Side-chain substitutions at the interface between a nanobody and a DUF1491 domain-containing protein

The chemical problem at this site is that its greasy and charged parts lie side by side. The target is a DUF1491 domain-containing protein from Hyphomonadaceae, and the sequence shown may be only one domain of it. The nanobody met a helix that carries hydrophobic residues, a glutamate and two arginines, flanked by strand residues and by loops with small side chains. A binder therefore had to cover hydrophobic surface without leaving the glutamate unsatisfied or crowding the small residues. The structures and the binding effects described here, however plausible, were computed and never measured.

The target sequence was: MPTQIWVEALIRRAQLAGAAGFVVHAGDAARGDVVIKVADLSGGARVYVPRTGMDGCRRFAALDAQGVGPDEASADDYFNRARQRDADVWLVEIEDPQGRHFLTEPVEP

The starting nanobody, numbered sequentially along the chain, was: QVQLVETGGGLVQPGGSLRLSCAASGFTFSDGYSGWARQVPGKGLEWVSYITYDGTTFYQDSVKGRFTISRDNAKSTVYLQMNSLKPEDTAVYYCATSQFQGPRERLSASWGQGTQVTVSS

Predicted structure:
């Protein structure tokens, strides 16, 4: 699945649930990697990145243990570094007071 | 301004067929995709099928061999033929169209209002 097609469904899924979604940086439409920030609109945020699960299927992991979040400033700093390192990366922001990420893939604990 | 109108939803028995249509205005197939996503109760939105500008198709594994996507570029219309319908196909089906973007900061997808498909005995 081209990355843009996947990103557009994520954002729509958030919108249908009453959250907001935005493309902060559009990467390569076909093969760009993705980084997802979920902002709670109260100064908190979490960042999710893709991982390959033990079954070879894509999963996501929160970067909490790596010091990214819980404050939005640290999440924004990660976004800026990711953009500088990979011009093809997609940076997507979800805004939801409940902190929902709307990912359909498994999220690692 | 892109506008999408879905038609062809309804109630059908298991094993039945439906054909969904999505008429687009303000959109031209030159470098993008059109497709169908469904909102499954309790799960959220998932892609069912899409067709890219070059005619490449995608099908979710659960619908392969049962569903067929097609388009009529002259009518700016995308179709989803749904055969051998199962209760798990019950969902609101949304049409979407988009242009593929380079590295830019703009959203491009347009979505229809949705059409209900219910598969029940």

In the starting model, the binder's Tyr33 in CDR1 packed on target Ile5 and Glu8 and hydrogen-bonded to Glu8. Tyr50 and Phe58 in CDR2 covered target Met1, with Tyr50 also reaching Pro2 and Ile5. From the framework, Trp47 packed on Met1, Ile5 and Ala9, while Leu45 and Trp111 lay against the arginine-bearing part of the helix. CDR3 supplied Ser98, which hydrogen-bonded to Gln4 and Glu8, Phe100, which packed on Gln4, Ile5 and Ala29, and several backbone hydrogen bonds. Each candidate below was compared with the incumbent, the best design at that point.

The first candidate carried Arg104 to Asn in CDR3, a substitution predicted to enhance affinity for the target. Arg104 had made only slight contact with target His25 and Ala26, and Asn104 touched the same pair and Arg83 just as lightly. Leu107 of the binder also came to pack on Gln4. Removing a positive charge close to Arg83 may have helped. This candidate became the incumbent.

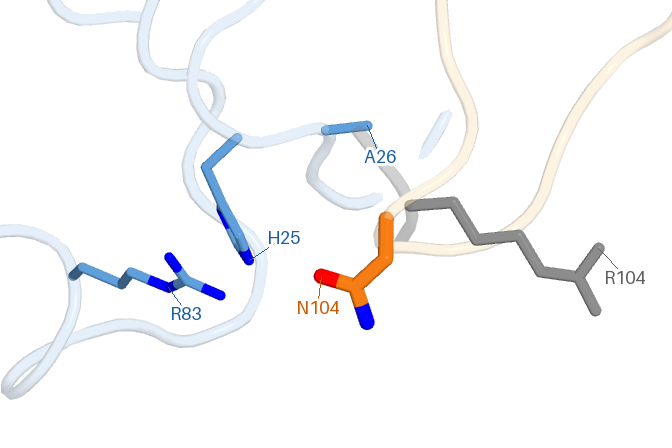
Close-up of the binder's Arg104 to Asn substitution, with the old side chain in gray, the new one in orange and target residues His25, Ala26 and Arg83 in blue. The close-ups each come from a single predicted structure, whose polar contacts are dashed; the discussion ignores those that don't recur across predictions.

The next candidate changed Tyr50 to Gln in CDR2. One would expect this variant, compared with the incumbent, to bind the target far more weakly. Tyr50 had packed on target Met1, Pro2 and Ile5, whereas the Gln50 variant could not be placed on the target with confidence. A plausible reason is that glutamine, being polar and not aromatic, was a poor substitute on this hydrophobic patch. The incumbent was kept.

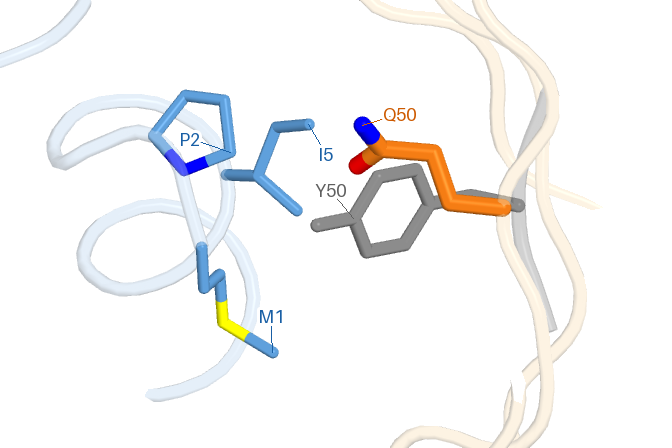
Close-up of Tyr50 to Gln, with the variant laid onto the earlier design's pose beside target residues Met1, Pro2 and Ile5.

A candidate with Ser108 to Arg, in CDR3, followed, and the model had it strengthening the interface with the target. The contacts did little to account for this, since both Ser108 and Arg108 only grazed target Glu8. Attraction between the new positive charge and the glutamate is possible, but the model showed no firm contact to support it. The candidate became the incumbent.

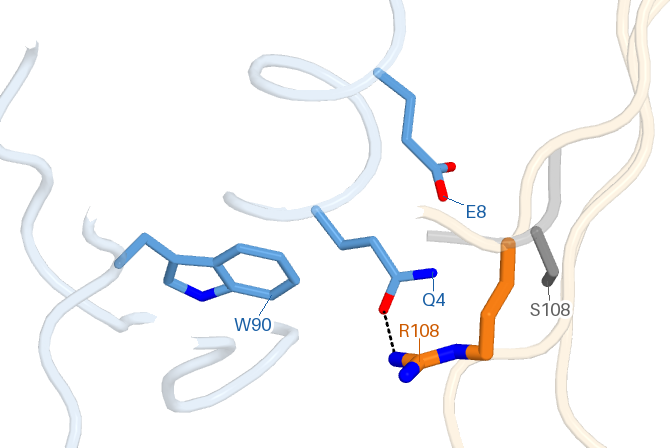
Close-up of Ser108 to Arg near target residues Gln4, Glu8 and Trp90.

With Phe100 to Val, also in CDR3, predicted binding came out far weaker than for the incumbent. Phe100 had packed on target Gln4 and Ile5, but Val100 kept only a light touch on Gln4. Phe58, in CDR2, also lost its packing on Met1. The shorter valine side chain probably could not reach as much of the surface. The incumbent stayed in place.

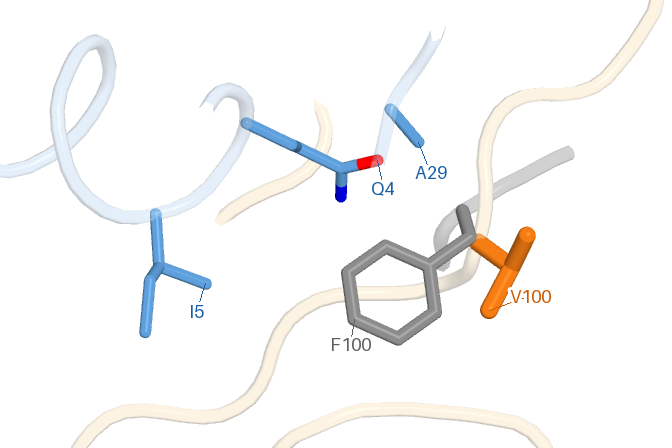
Close-up of Phe100 to Val, with target residues Gln4, Ile5 and Ala29.

Ser98 to Asn, at the start of the CDR3 contacts, was flagged as probably far looser than the incumbent. Ser98 had hydrogen-bonded to target Glu8, while the Asn98 variant had no reliably predicted placement. Both side chains are small and polar, so simple chemistry did not explain so large a drop. The substitution was not carried forward.

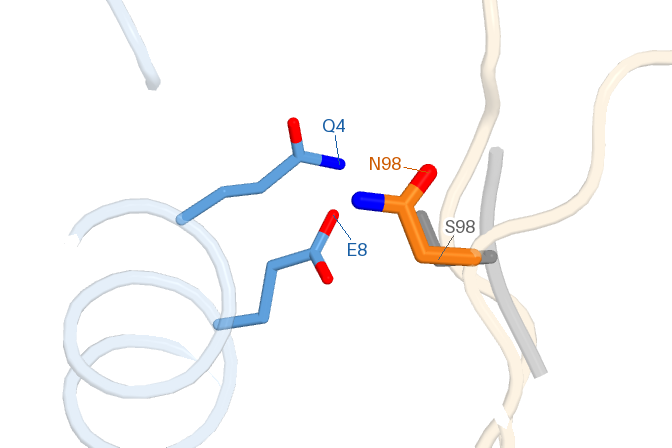
Close-up of Ser98 to Asn, with the variant laid onto the earlier design's pose beside target residues Gln4 and Glu8.

Tyr50 was then changed to Lys. From the predictions, it seemed that this variant would bind the target far less strongly than the incumbent. The packing of Tyr50 on Met1, Pro2 and Ile5 had no dependable replacement, because the model again failed to settle on a placement. A charged side chain probably suited this hydrophobic patch poorly, in line with the result for glutamine. The incumbent was retained.

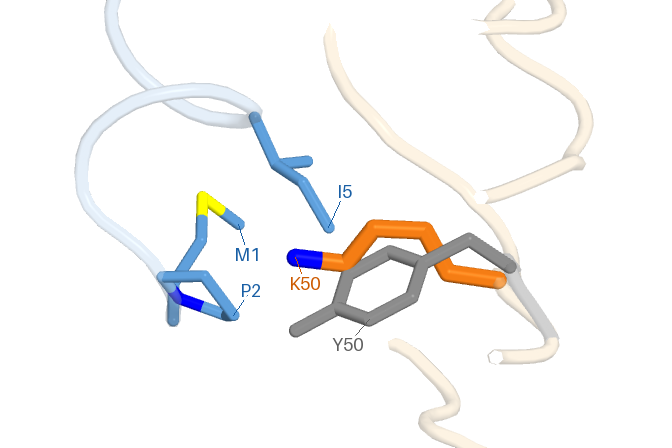
Close-up of Tyr50 to Lys, with the variant laid onto the earlier design's pose beside target residues Met1, Pro2 and Ile5.

The Arg106 to Gly substitution, in CDR3, was predicted to reduce affinity for the target sharply. Arg106 had only brushed target Phe22 and Val23, and Gly106 had no lasting contact. The larger changes were nearby, where Gln99 lost its backbone hydrogen bond to Gln4 and Phe100 lost its packing on Ile5. Glycine's flexibility may have unsettled the loop. The candidate was set aside.

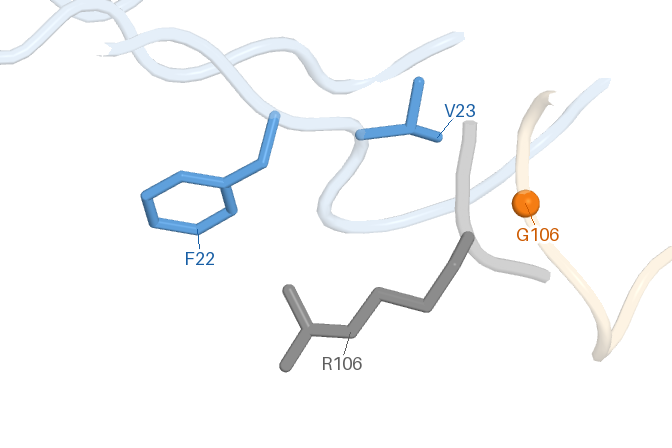
Close-up of Arg106 to Gly, with target residues Phe22 and Val23.

For Phe58 to Trp, in CDR2, one would expect tighter binding to the target than the incumbent achieved. Both Phe58 and Trp58 packed on target Met1, and tryptophan's larger aromatic surface may have covered it better. Away from the substitution, Asn104 gained a hydrogen bond to His25 and a backbone-to-backbone one with Ala26. The contacts did not show how the two regions were linked. This candidate became the incumbent.

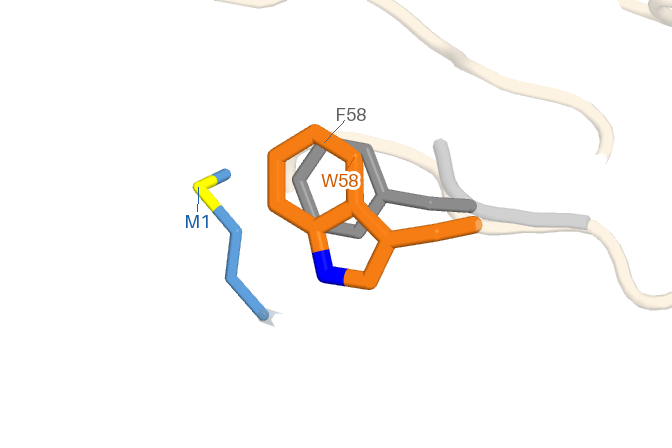
Close-up of Phe58 to Trp at target residue Met1.

Ser98 to Asn was then tested again, now beside Trp58, and the model had it leaving the interface with the target about as strong as before. Ser98 had hydrogen-bonded to Gln4 and Glu8, while Asn98 kept the bond to Glu8 and packed on it. Gln101 gained packing and a backbone hydrogen bond at Gln4, while Phe100 and Leu107 lost packing there and Leu107 also left Trp90. These gains and losses may have roughly balanced. The same substitution had fared much worse before Trp58 was present, so its effect appeared to depend on the rest of the binder. The incumbent was unchanged.

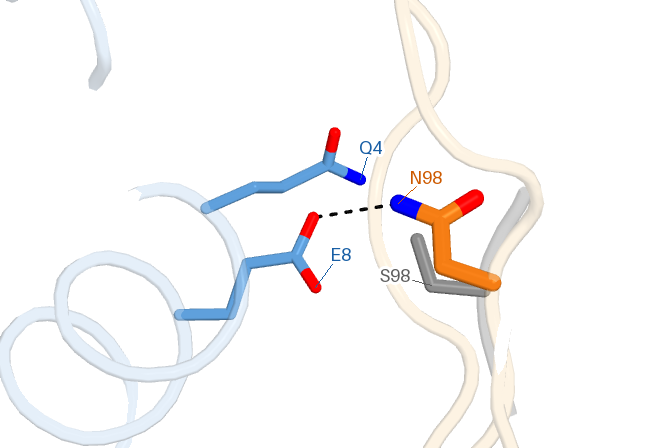
Close-up of Ser98 to Asn, with target residues Gln4 and Glu8.

With Ala109 to Ile, near the end of CDR3, predicted binding came out far weaker than for the incumbent. Ala109 had packed on target Glu8, but the Ile109 variant gave no trustworthy placement. The likeliest reason is size, since a bulkier side chain may not have fitted where alanine did. The incumbent was kept.

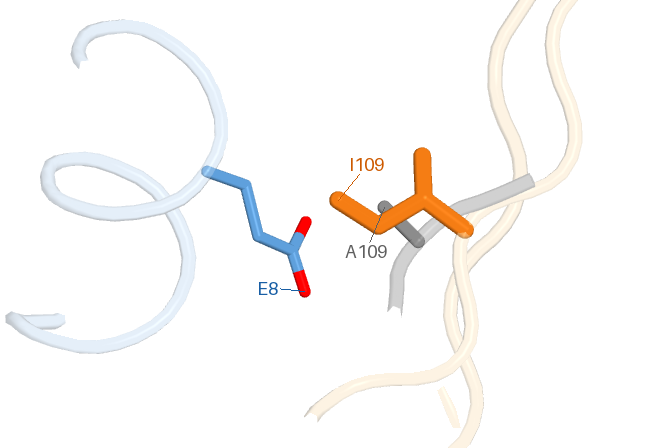
Close-up of Ala109 to Ile at target residue Glu8.

Asn104 to Thr was flagged as probably indistinguishable from the incumbent. Asn104 had hydrogen-bonded to target His25 and Arg83 and formed a backbone-to-backbone bond with Ala26. Thr104 packed on Val23 and Ala26 instead, and Leu107 lost its packing on Gln4. Hydrophobic contact through threonine's methyl group may have offset the lost hydrogen bonds. The substitution was not carried forward.

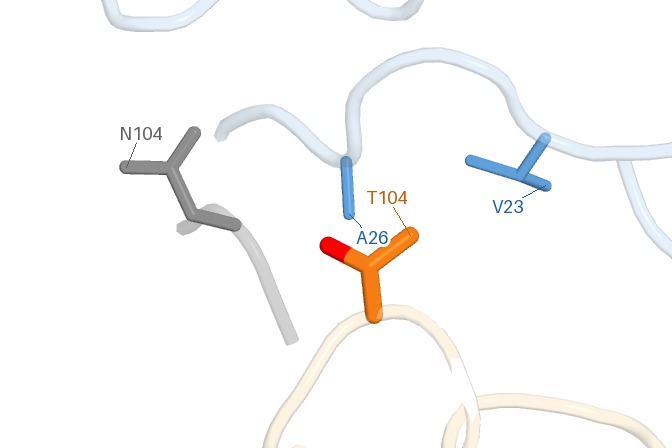
Close-up of Asn104 to Thr, with the old binder laid onto the new pose and target residues Val23 and Ala26 shown.

The next candidate combined three CDR3 substitutions: Ser98 to Asn, Arg106 to Tyr and Arg108 to Ser. It seemed from the predictions that this variant would bind the target more strongly than the incumbent. Arg106 had made no lasting contact, whereas Tyr106 packed on target Gln4, Val23, Ala26 and Trp90 and hydrogen-bonded to Glu8. Asn98 kept its bond to Glu8 and packed there, while Ser108 lost the light touch Arg108 had made. Tyr33 no longer packed on Glu8, and Asn104 lost its bonds to His25 and Ala26. Asn98 alone had been neutral in this same incumbent, so it did not explain the gain by itself. The broad contact of Tyr106 is a reasonable explanation, but neither it nor the return to Ser108 was tested separately. The combination became the incumbent.

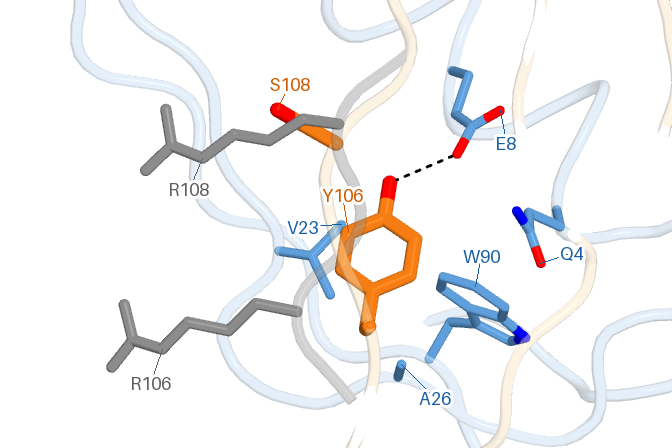
Close-up of Arg106 to Tyr and Arg108 to Ser, with target residues Gln4, Glu8, Val23, Ala26 and Trp90.

Another triple candidate joined Tyr33 to Trp in CDR1 with Phe100 to His and Tyr106 to Lys in CDR3. Together, these substitutions were predicted to reduce affinity for the target severely. Trp33 packed on Ile5 and Glu8 but lacked Tyr33's hydrogen bond to Glu8. His100 lost Phe100's packing on Gln4, Ile5 and Ala29, and Lys106 only grazed Ala26. Asn98 lost its contacts with Glu8, and Gln99 its backbone bond to Gln4, though Ala109 gained a backbone bond to Glu8. The loss of aromatic contact probably contributed, but the blame could not be divided among the three. The incumbent remained.

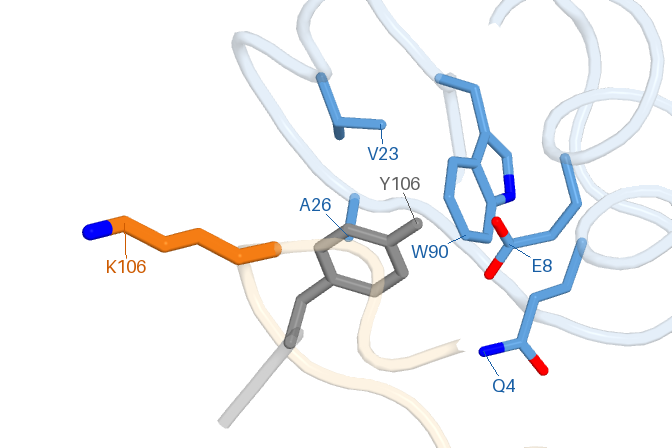
Close-up of Tyr106 to Lys, with target residues Gln4, Glu8, Val23, Ala26 and Trp90.

Tyr33 was next changed to Gly on its own. One would expect this variant to bind the target far more weakly than the incumbent. Tyr33 had packed on Ile5 and hydrogen-bonded to Glu8, and Gly33, having no side chain, made no lasting contact. Leu45 also lost its packing on Leu16, and Tyr50 lost Met1 and Pro2. The missing aromatic ring and polar group together probably account for the drop. The candidate was dropped.

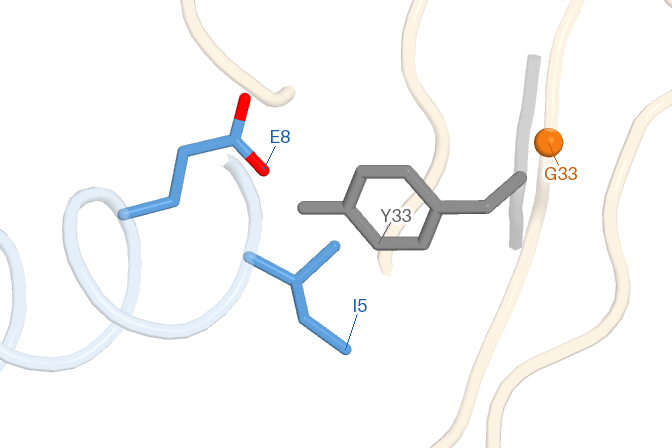
Close-up of Tyr33 to Gly, with target residues Ile5 and Glu8.

Phe100 to Lys, in CDR3, left the interface with the target about as strong as the incumbent's, according to the model. Phe100 had packed on Gln4, Ile5 and Ala29, and Lys100 kept only Ala29. Gln101 gained packing on Gln4 as Tyr106 lost it. Lysine's long side chain may have preserved enough reach, which valine lacked. The incumbent was not replaced.

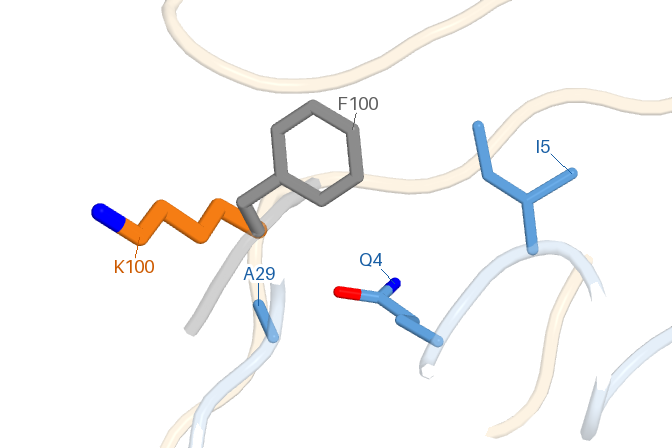
Close-up of Phe100 to Lys, with target residues Gln4, Ile5 and Ala29.

With Asn98 to Lys, predicted binding came out far weaker than for the incumbent. Asn98 had both packed on and hydrogen-bonded to target Glu8, while Lys98 only packed there. Tyr33 lost its own bond to Glu8, Gln99 its backbone bond to Gln4 and Phe100 its packing on Ile5, although Ala109 gained a backbone bond to Glu8. Opposite charge evidently did not make up for these losses in the model. The incumbent was kept.

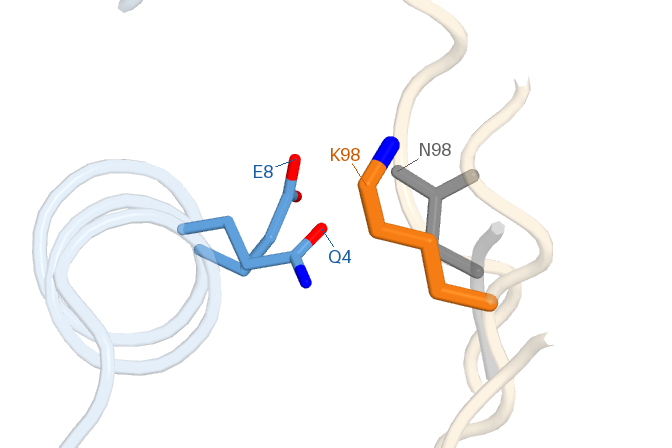
Close-up of Asn98 to Lys, with target residues Gln4 and Glu8.

Pro103 to Trp, in CDR3, was flagged as probably indistinguishable from the incumbent. Pro103 had packed on target Ala26, and Trp103 packed on neighboring Gly27 instead. One small contact had been exchanged for another, so the extra aromatic surface seemingly brought no net benefit. The incumbent stayed as it was.

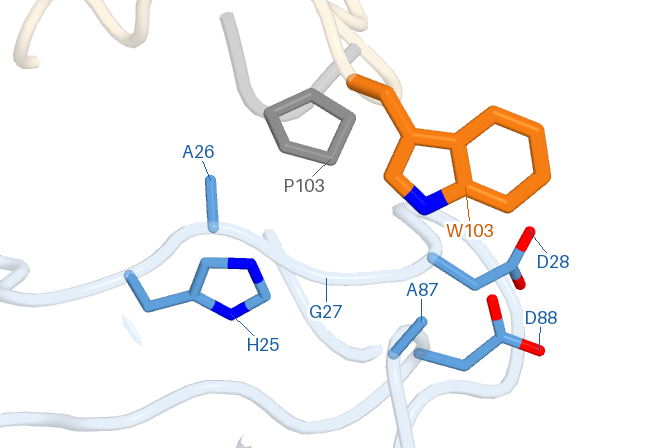
Close-up of Pro103 to Trp, with target residues His25, Ala26, Gly27, Asp28, Ala87 and Asp88.

Gln99 to His, also in CDR3, gave a variant that seemed, by prediction, to bind the target about as strongly as the incumbent. In both versions, residue 99 made a backbone hydrogen bond to target Gln4. Because that bond did not come from the side chain, the exchange probably mattered little. The substitution was not adopted.

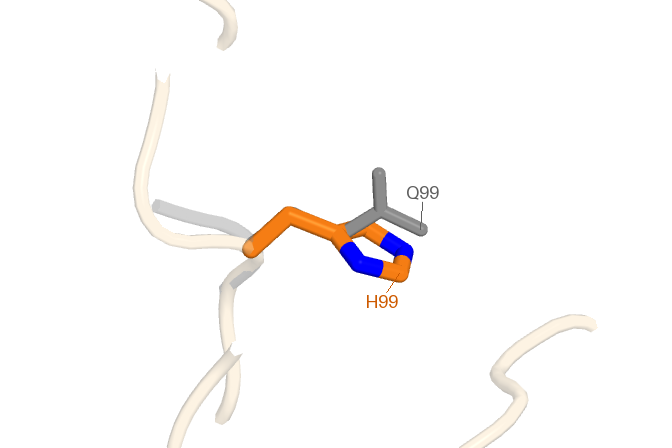
Close-up of Gln99 to His, where no target residue is close enough to be drawn.

The best design overall was therefore the triple candidate with Asn98, Tyr106 and Ser108, which also carried the earlier Asn104 and Trp58. It was predicted to bind far more strongly than the starting nanobody, and its modelled interface was confident. Its sequence was: QVQLVETGGGLVQPGGSLRLSCAASGFTFSDGYSGWARQVPGKGLEWVSYITYDGTTWYQDSVKGRFTISRDNAKSTVYLQMNSLKPEDTAVYYCATNQFQGPNEYLSASWGQGTQVTVSS

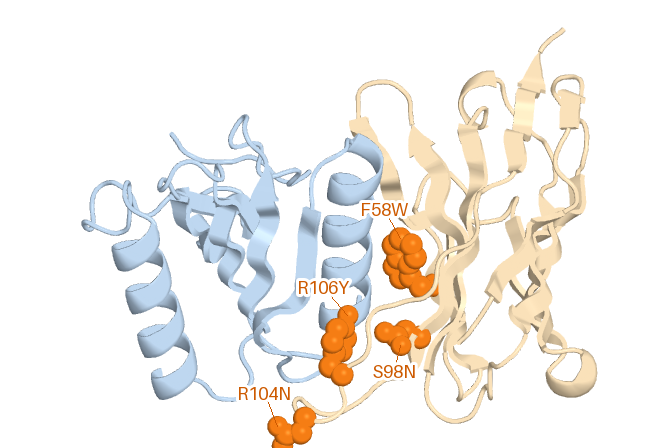
The whole final complex, with the target in pale blue, the binder in pale orange and the side chains that differ from the start shown as orange spheres.

Taken together, the predictions favor a binder that sets aromatic side chains on the target's hydrophobic patches and small polar ones beside Glu8. Position 50 should stay tyrosine over Met1, Pro2 and Ile5, since both glutamine and lysine failed there. Position 58 favors a large aromatic residue, with tryptophan ahead of phenylalanine on Met1. Position 33 needs more than glycine, and tyrosine supplied both packing on Ile5 and a hydrogen bond to Glu8. Tryptophan at that position was seen only in a failed combination, so it remains unresolved.

In CDR3, position 98 favors a small polar residue facing Glu8. Serine and asparagine were equivalent once Trp58 was present, but lysine should be avoided. Position 109 favors alanine over the bulkier isoleucine. Position 100 appears to need reach, as phenylalanine and lysine were both acceptable while valine was not. At position 106, glycine is best avoided. Tyrosine looks promising for its contacts with Gln4, Glu8, Val23, Ala26 and Trp90, though its benefit was seen only alongside other changes. At position 104, asparagine was preferred to arginine, and threonine matched it. Positions 99 and 103 tolerated the exchanges tried. Position 108 gave no clear rule, because arginine helped alone, yet the return to serine was part of a better combination. The framework contacts of Leu45, Trp47, Tyr94 and Trp111 persisted in the final model but were never varied, so keeping them is the cautious choice.